Substitutions in a minibinder against a DUF1844 domain-containing protein

A surface that mixes hydrophobic and charged side chains poses a double problem: a binder must cover the nonpolar patches while leaving nearby polar groups either a partner or access to water. The mostly helical site on this target, a DUF1844 domain-containing protein from Planctomycetota, is such a surface.

The target sequence, possibly one domain of the protein: MSETEATILSRLVDPETPTLSEEAARSILAMRFSADDEATMHVLLDKANAGTITPDEQEVADTYERIGHMLALMQSKARLSLKDSPSAA

The starting minibinder, 92 residues long: MNKEEKKEKIKERVSELLEEAAKEKGINPKVVERVKESLITYLVAYFNILEKVKKEEVDLVDLERGLGIEKMLFGDKVAEEIVEIFKEVINE

Computed backbone of the complex, before any changes:
């Protein structure tokens, strides 16, 4: 069930944890799915819509979605850390 | 609304939105069910994070950046509607 995932993800991105360093935040923001992964996601979604996706392909699609959401949360933490970083005052 | 009520409202409105979009676009209901689970997990986690920070410091565009699969499957308009639902509920 997704409730456990949401709770765990919230703790990982918990803004009460010390802010990421600027270097770490920028590294996290640079993370991207490769072009091959993006092409795979499009193919799997087209198959899902057409009703031709296999169970194994559906599992891969579900995995991409969960990892994509996890990456987005990590990048949100990174952006918050850059806003909280003391700029040259 | 208290924060548990807001979370339930987001789940309800987003579920209704995706079901309607799926009927309009002919998307397989089993695909919608799986995407809904993951999306709701993401939205609830994001809501929990927002409860810990000042709302003015969070750019809701960040929320939209996490909707890549939803954009591919339902289109950009539906992704924008998900963000609008989230924004409406957290502000009430």
């Amino acid at each position: 069930m997704s409730e456990t995932e949401a709770t765990i993800l919230s703790r990982l991105v918990d803004p009460e944890t010390p802010t990421l360093s600027e270097e770490a935040a920028r590294s996290i923001l640079a993370m991207r799915f490769s072009a091959d992964d993006e092409a795979t996601m499009h193919v799997l979604l087209d198959k899902a819509n057409a009703g031709t996706i296999t169970p194994d392909e559906q599992e891969v699609a579900d995995t991409y979605e969960r990892i994509g959401h996890m990456l987005a949360l990590m990048q949100s933490k990174a952006r918050l850390s850059l806003k909280d970083s003391p700029s040259a005052a | 609304m208290n924060k548990e009520e807001k979370k339930e409202k987001i789940k309800e409105r987003v579920s209704e939105l995706l079901e309607e979009a799926a009927k309009e676009k002919g998307i397989n209901p089993k695909v919608v069910e799986r995407v809904k689970e993951s999306l709701i997990t993401y939205l609830v986690a994001y809501f929990n994070i927002l409860e810990k920070v000042k709302k003015e410091e969070v750019d809701l565009v960040d929320l939209e950046r996490g909707l890549g699969i939803e954009k591919m499957l339902f289109g950009d308009k539906v992704a924008e509607e998900i963000v609008e639902i989230f924004k409406e509920v957290i502000n009430e």

All structures here are computed, and every effect on binding is a prediction rather than a measurement. Each design makes substitutions in the baseline, the best binder so far, and they are carried forward only if the design becomes the new baseline.

Design 1. Problem: Does predicted binding survive threonine in place of Gly26, histidine in place of Leu39 and tyrosine in place of Asp62 intact? Solution: No, it weakens. In the baseline, binder Asp62 on helix 3 forms a salt bridge with target Arg79, while the other two residues only graze the target. The variant has no reliably modeled binding position, and no single substitution can be blamed.

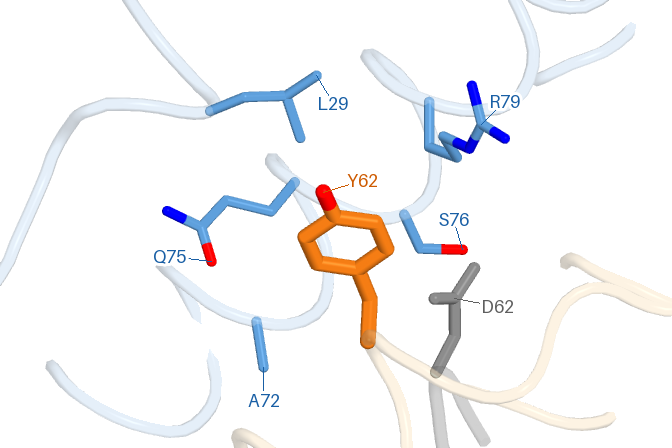
Tyrosine (orange) in place of binder Asp62 (gray), with target Leu29, Ala72, Gln75, Ser76 and Arg79 in blue. Only one of the repeated predictions is pictured each time, with dashes for its possible hydrogen bonds; a bond that most other predictions lack is treated as absent in the text.

Design 2. Problem: Classify isoleucine in place of Val35 by its predicted effect: affinity-enhancing, affinity-reducing or neutral. Solution: Neutral, as modeled. Both side chains rest against target Glu65 from the binder's helix 2, so the extra carbon finds no new partner. Valine stays.

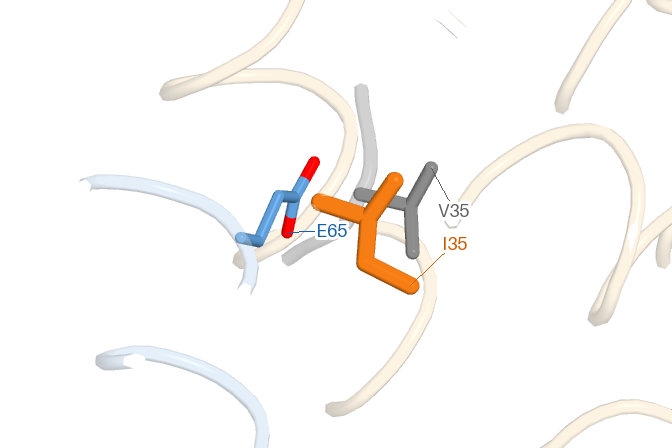
Isoleucine in place of binder Val35, with target Glu65.

Design 3. Problem: Assume alanine in place of Asp62. Is binding predicted to drop? Solution: Yes, it is predicted to drop. Alanine cannot form the salt bridge to target Arg79, which may matter in this starting background. The variant's placement on the target is too uncertain to confirm that explanation.

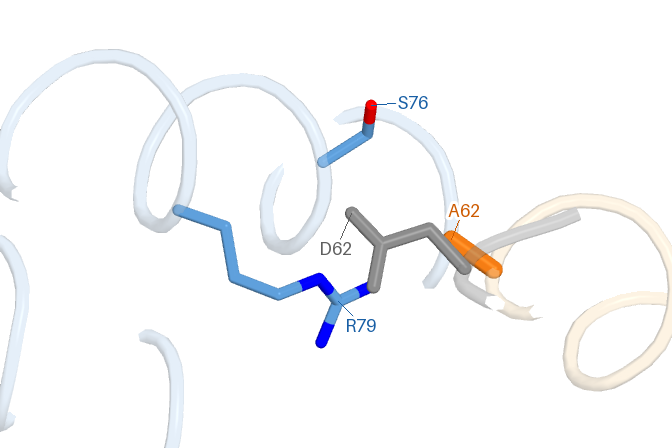
Alanine in place of binder Asp62, with target Ser76 and Arg79.

Design 4. Problem: Does predicted binding get worse or better with phenylalanine in place of Ile69? Solution: Better, most likely, and this design becomes the baseline. On helix 3, isoleucine touches target Met41, Leu45 and Glu65. Phenylalanine keeps the last two and reaches target Ala61 and Tyr64, suggesting that a broad ring fills this largely nonpolar patch better. Binder Ile27 also settles against target Asn49.

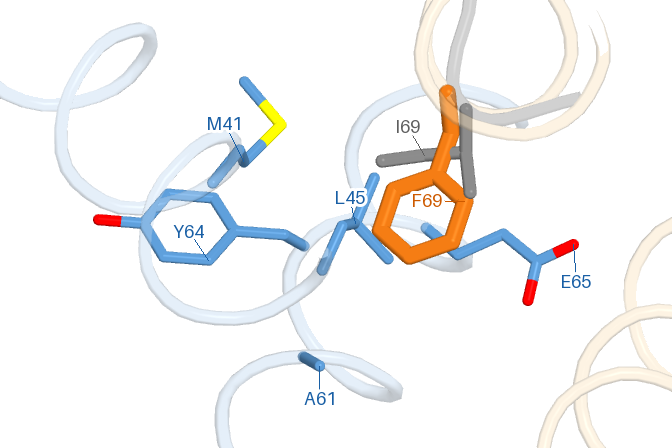
Phenylalanine in place of binder Ile69, with target Met41, Leu45, Ala61, Tyr64 and Glu65.

Design 5. Problem: Does predicted binding survive glycine in place of Asp62 intact? Solution: Yes, it is about level, and the baseline stands. The salt bridge to target Arg79 disappears, but binder Ala45 and Tyr46 now meet target Leu9 and Ser76, respectively, which may compensate. With binder Phe69 present, the bridge appears dispensable.

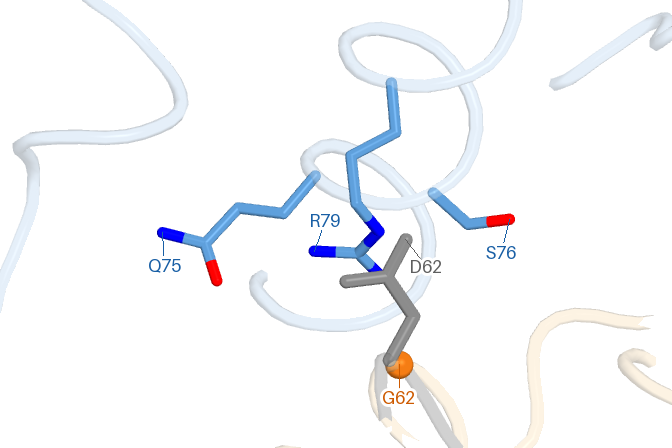
Glycine in place of binder Asp62, with target Gln75, Ser76 and Arg79.

Design 6. Problem: Classify asparagine in place of Val31, valine in place of Ile49 and methionine in place of Phe69, together, as enhancing, reducing or neutral for predicted affinity. Solution: Affinity-reducing, as modeled. On helix 2, Asn31 adds a hydrogen bond to the backbone of target Ala48, but the shorter Val49 loses target Ser10 and Val13. Binder Met69 trades target Ala61 for Met41, and the salt bridge to target Arg79 breaks. Poorer packing is plausible, though the effects cannot be separated.

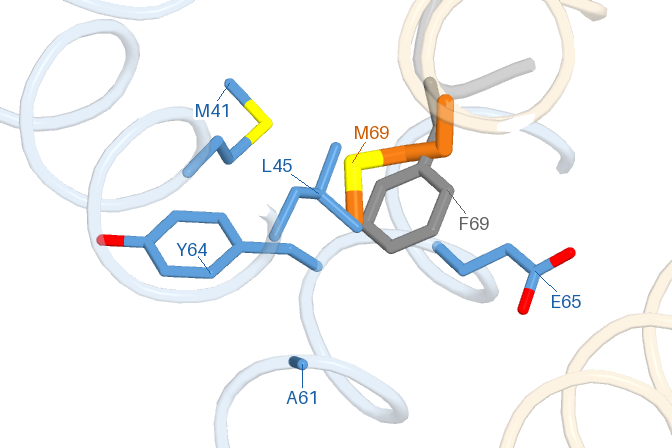
Methionine in place of binder Phe69, with target Met41, Leu45, Ala61, Tyr64 and Glu65.

Design 7. Problem: Assume phenylalanine in place of Lys52. Is binding predicted to drop? Solution: Yes, a drop is predicted. This loop lysine forms a salt bridge with target Asp14 and lies along target Pro15 and Glu16. Phenylalanine retains only the proline contact, and an uncharged ring probably suits this acidic stretch less well.

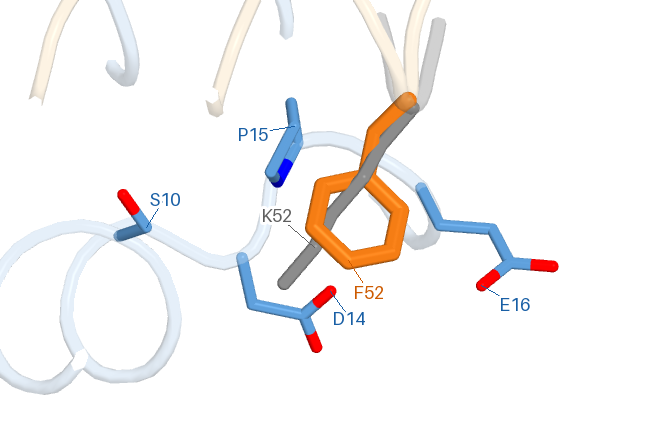
Phenylalanine in place of binder Lys52, with target Ser10, Asp14, Pro15 and Glu16.

Design 8. Problem: Does predicted binding get worse or better with tyrosine in place of Glu8? Solution: Most likely neither, so glutamate stays. Neither side chain at this helix 1 position makes a lasting contact with the target, which probably explains the indifference.

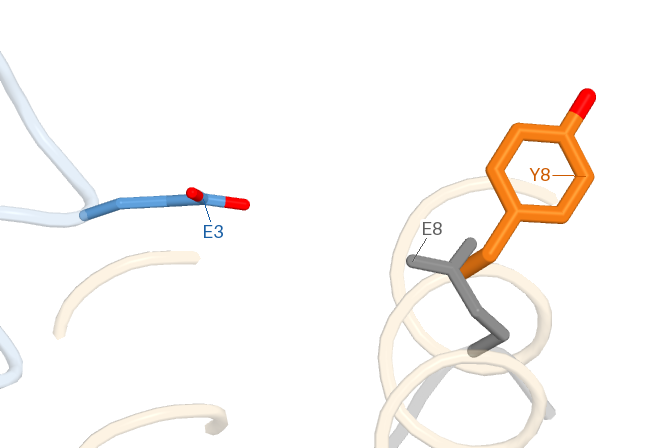
Tyrosine in place of binder Glu8, with target Glu3.

Design 9. Problem: Does predicted binding survive proline in place of Asp62 intact? Solution: Yes, and it improves, giving a new baseline. Proline gives up the salt bridge but lies against target Gln75, Ser76 and Arg79. Its compact, rigid ring may fit this surface while steadying the local backbone. Binder Ala45, Tyr46 and Val61 also gain contacts, although binder Lys52 loses its bridge to target Asp14.

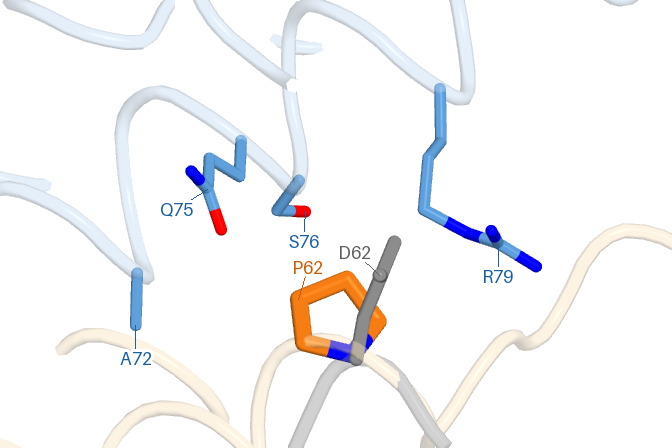
Proline in place of binder Asp62, with target Ala72, Gln75, Ser76 and Arg79.

Design 10. Problem: On this baseline, classify isoleucine in place of Val35 as enhancing, reducing or neutral for predicted affinity. Solution: Affinity-reducing, as modeled. Isoleucine only brushes target Glu65, binder Thr41 shifts from target Glu5 and Ala6 to Met1, and binder Ala45 loses target Leu9. A substitution that is neutral in design 2 seems here to alter how helix 2 sits.

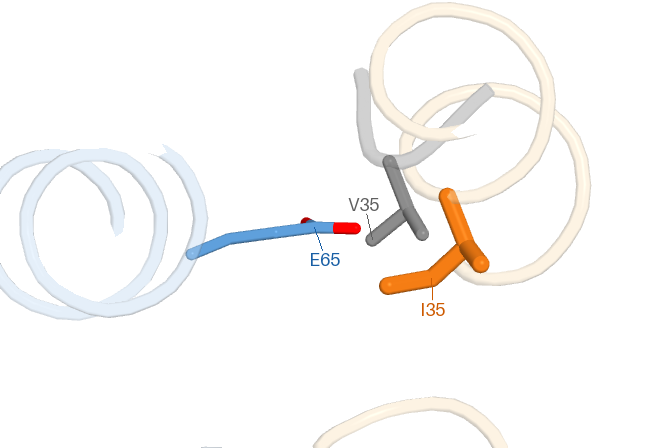
Isoleucine in place of binder Val35, shown with target Glu65.

Design 11. Problem: Assume methionine in place of Ala45. Is binding predicted to drop? Solution: Yes, it is predicted to drop. On helix 2, methionine touches the same target residues as alanine: Ala6, Leu9 and Leu73. Meanwhile binder Ser38 loses its hydrogen bond to target His69, and binder Thr41 leaves target Glu5 and Ala6. With these neighbors, the added bulk may displace the helix.

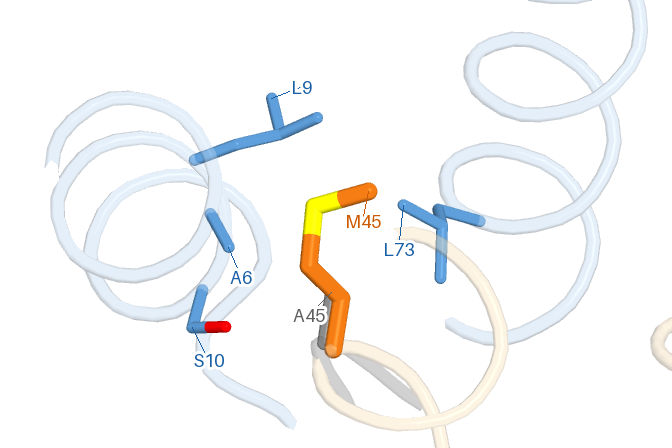
Methionine in place of binder Ala45, with target Ala6, Leu9, Ser10 and Leu73.

Design 12. Problem: Does predicted binding get worse or better with glycine in place of Asn48? Solution: Most likely neither, so asparagine stays. In this baseline the helix 2 asparagine only skims target Ala6, Thr7 and Ser10, apparently leaving little to lose. Glycine still grazes the serine, and binder Arg34 gains a salt bridge with target Glu59.

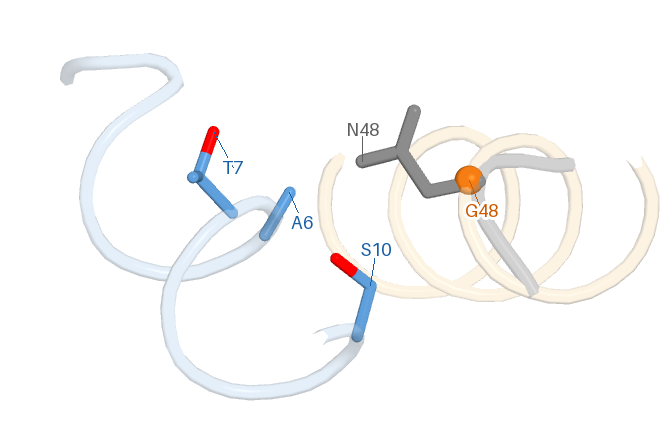
Glycine in place of binder Asn48, with target Ala6, Thr7 and Ser10.

Design 13. Problem: Does predicted binding survive phenylalanine in place of Arg65 intact? Solution: Yes, it is about the same, and arginine stays. This helix 3 position exchanges a hydrogen bond to target Gln75 for packing against target Arg32, Leu71, Ala72 and Gln75. The two kinds of contact appear roughly equal in value.

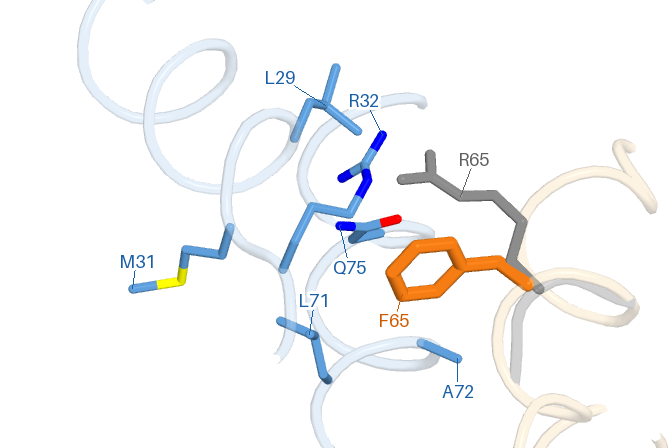
Phenylalanine in place of binder Arg65, with target Arg32, Leu71, Ala72 and Gln75.

Design 14. Problem: Classify asparagine in place of Lys52, tyrosine in place of Phe69 and tyrosine in place of Leu73, together, as enhancing, reducing or neutral for predicted affinity. Solution: Strongly affinity-reducing, as modeled. No dependable arrangement of the complex emerges. In the baseline, binder Phe69 and Leu73 both press on target Leu45 from helix 3, and binder Lys52 lies against target Pro15 and Glu16. The tyrosines might crowd the leucine's patch or bury unpaired hydroxyls, but losing the lysine may also contribute.

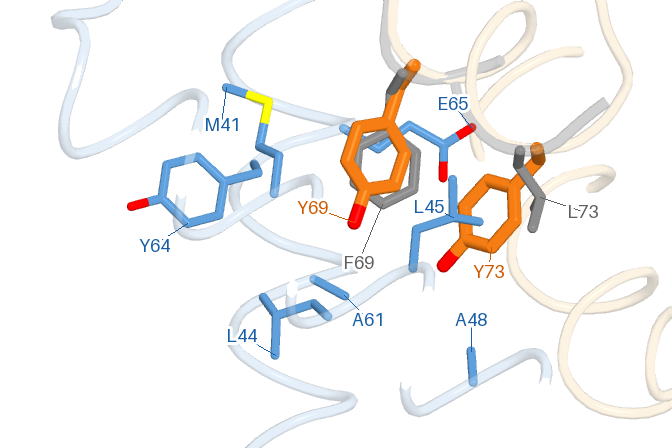
Tyrosines in place of binder Phe69 and Leu73, with target Met41, Leu45, Ala48, Ala61 and Tyr64.

Design 15. Problem: Assume valine in place of Ile49, leucine in place of Glu57 and arginine in place of Glu70. Is binding predicted to drop? Solution: Yes, a large drop is predicted. In the baseline, binder Ile49 touches target Ser10, Val13 and Pro15, and binder Glu70 on helix 3 hydrogen-bonds to target His69. Binder Glu57, in a loop, and Glu70 lie near like charges, target Asp84 and Glu65 respectively, yet any relief from repulsion seems outweighed. The variant cannot be placed reliably, so the cause remains open.

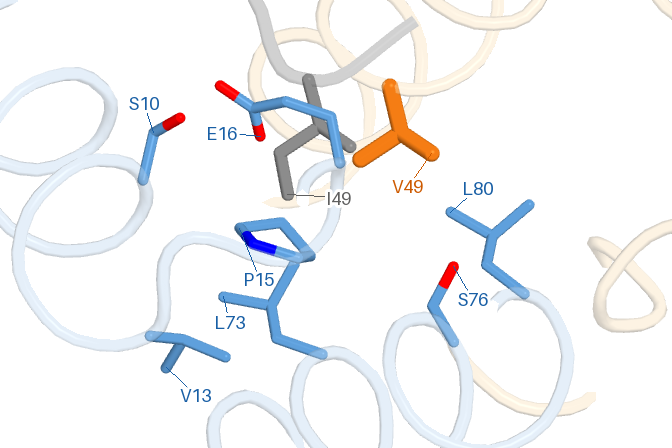
Valine in place of binder Ile49, with target Ser10, Val13, Pro15 and Leu73.

Design 16. Problem: Does predicted binding get worse or better with methionine in place of Ala45, glutamine in place of Tyr46 and lysine in place of Val53? Solution: Better, most likely, and all three enter the baseline. On helix 2, Gln46 stays against target Leu73 and turns simple contact with target Ser76 into a hydrogen bond. In the loop, Lys53 keeps valine's contact with target Leu80 and adds a salt bridge to target Asp84. Binder Met45 touches only target Leu73. Since methionine alone fares worse in design 11, its companions may either accommodate it or outweigh its cost.

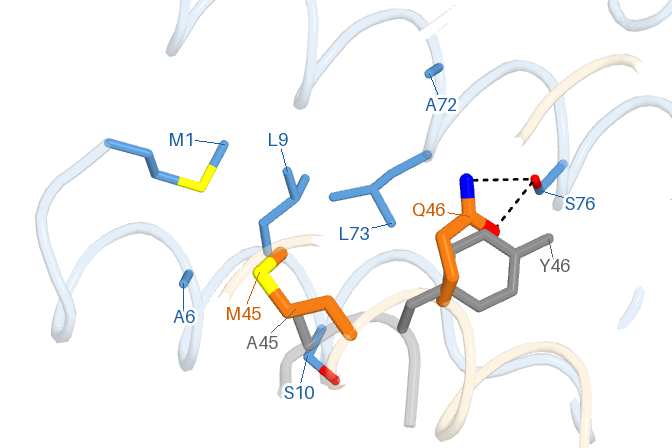
Methionine in place of binder Ala45 and glutamine in place of binder Tyr46, with target Ala6, Leu9, Leu73 and Ser76.

Design 17. Problem: Does predicted binding survive threonine in place of Ile27 intact? Solution: Yes, and it improves, so threonine joins the baseline. Both residues merely graze target Asn49 from a loop, so the local contacts do not explain the gain. The effect may be indirect: binder Thr41 regains target Ala6, and binder Arg65 hydrogen-bonds to target Gln75.

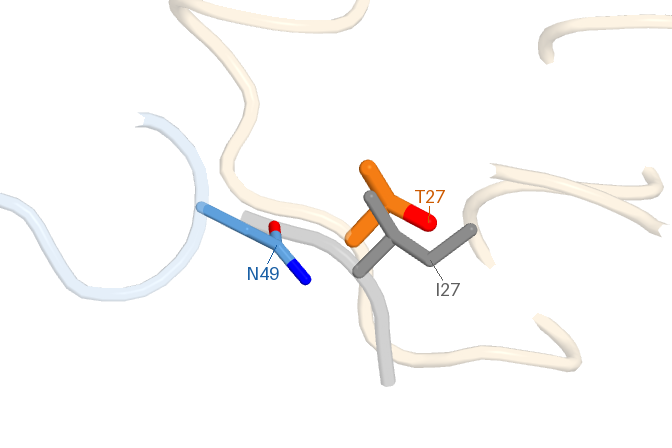
Threonine in place of binder Ile27, with target Asn49.

Design 18. Problem: Classify threonine in place of Val35, isoleucine in place of Lys53 and glutamate in place of Arg65, together, as enhancing, reducing or neutral for predicted affinity. Solution: Strongly affinity-reducing, as modeled. Binder Arg65, despite lying near target Arg32 and Arg79, hydrogen-bonds to the target's Gln75 and Leu29 backbone. Glutamate makes neither bond. Binder Ile53 keeps the contact with target Leu80 but has no charge, and binder Thr35 loses a faint contact with target Glu65. The missing hydrogen bonds are a plausible cause, though not an isolated one.

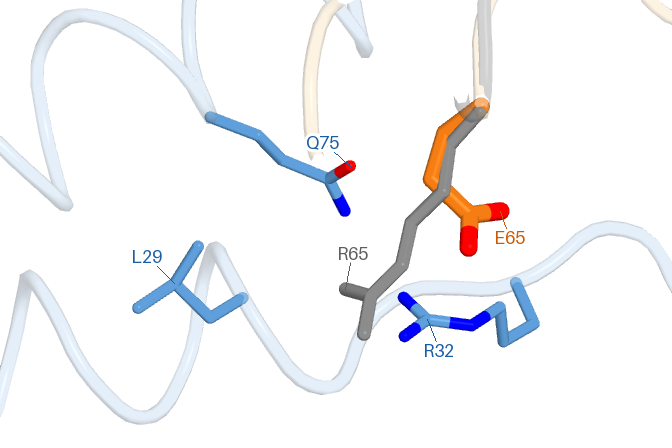
Glutamate in place of binder Arg65, with target Leu29, Arg32 and Gln75.

Design 19. Problem: Assume asparagine in place of Pro62. Is binding predicted to drop? Solution: Yes, it is predicted to drop sharply. Asparagine still meets target Gln75 and Ser76 and hydrogen-bonds to target Arg79 instead of packing against it. Elsewhere, binder Thr41 and Leu50 lose target Ala6 and Leu80, respectively, and binder Arg65 loses its bond to target Gln75. These scattered losses suggest that proline helps seat this version of the binder as a whole.

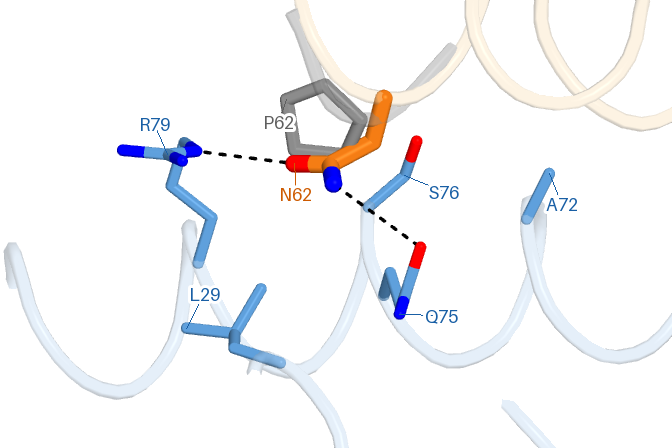
Asparagine in place of binder Pro62, with target Leu29, Ala72, Gln75, Ser76 and Arg79.

The best overall is design 17, which is predicted to bind far better than the starting minibinder. Its substitutions place Thr27, Met45, Gln46, Lys53, Pro62 and Phe69 in the binder.

Its sequence: MNKEEKKEKIKERVSELLEEAAKEKGTNPKVVERVKESLITYLVMQFNILEKKKKEEVDLVPLERGLGFEKMLFGDKVAEEIVEIFKEVINE

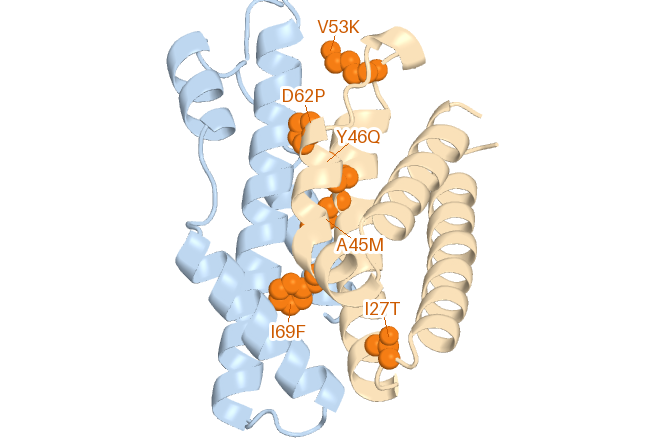
The whole final complex, with the target pale blue, the binder pale orange and the side chains that differ from the start as orange spheres.

The predictions favor an interface carried by the binder's helices 2 and 3 and the loop between them. The clearest preferences are on helix 3: phenylalanine at 69, covering the patch around target Leu45, Ala61 and Tyr64, and proline at 62, against target Gln75, Ser76 and Arg79. Binder position 65 accepts either a hydrogen-bonding arginine or a phenylalanine that packs.

Along helix 2 and the following loop, the favored binder has a hydrophobic Ile49 against target Val13 and Leu73 and a positive Lys52 beside target Glu16. Binder Met45, Gln46 and Lys53 are supported only as a set, combining nonpolar contact with a hydrogen bond to target Ser76. At the edge of the interface, threonine is favored at binder position 27 for reasons that remain unclear.

The predictions disfavor phenylalanine at binder position 52, asparagine in place of Pro62, and methionine at 45 on its own. Tyrosines at 69 and 73, valine at 49 and charge reversals at 65 or 70 also warrant caution, although they appear only in combinations. Even a small substitution, such as isoleucine in place of Val35, can be neutral on one baseline and harmful on another, so each is best judged in the binder that will carry it.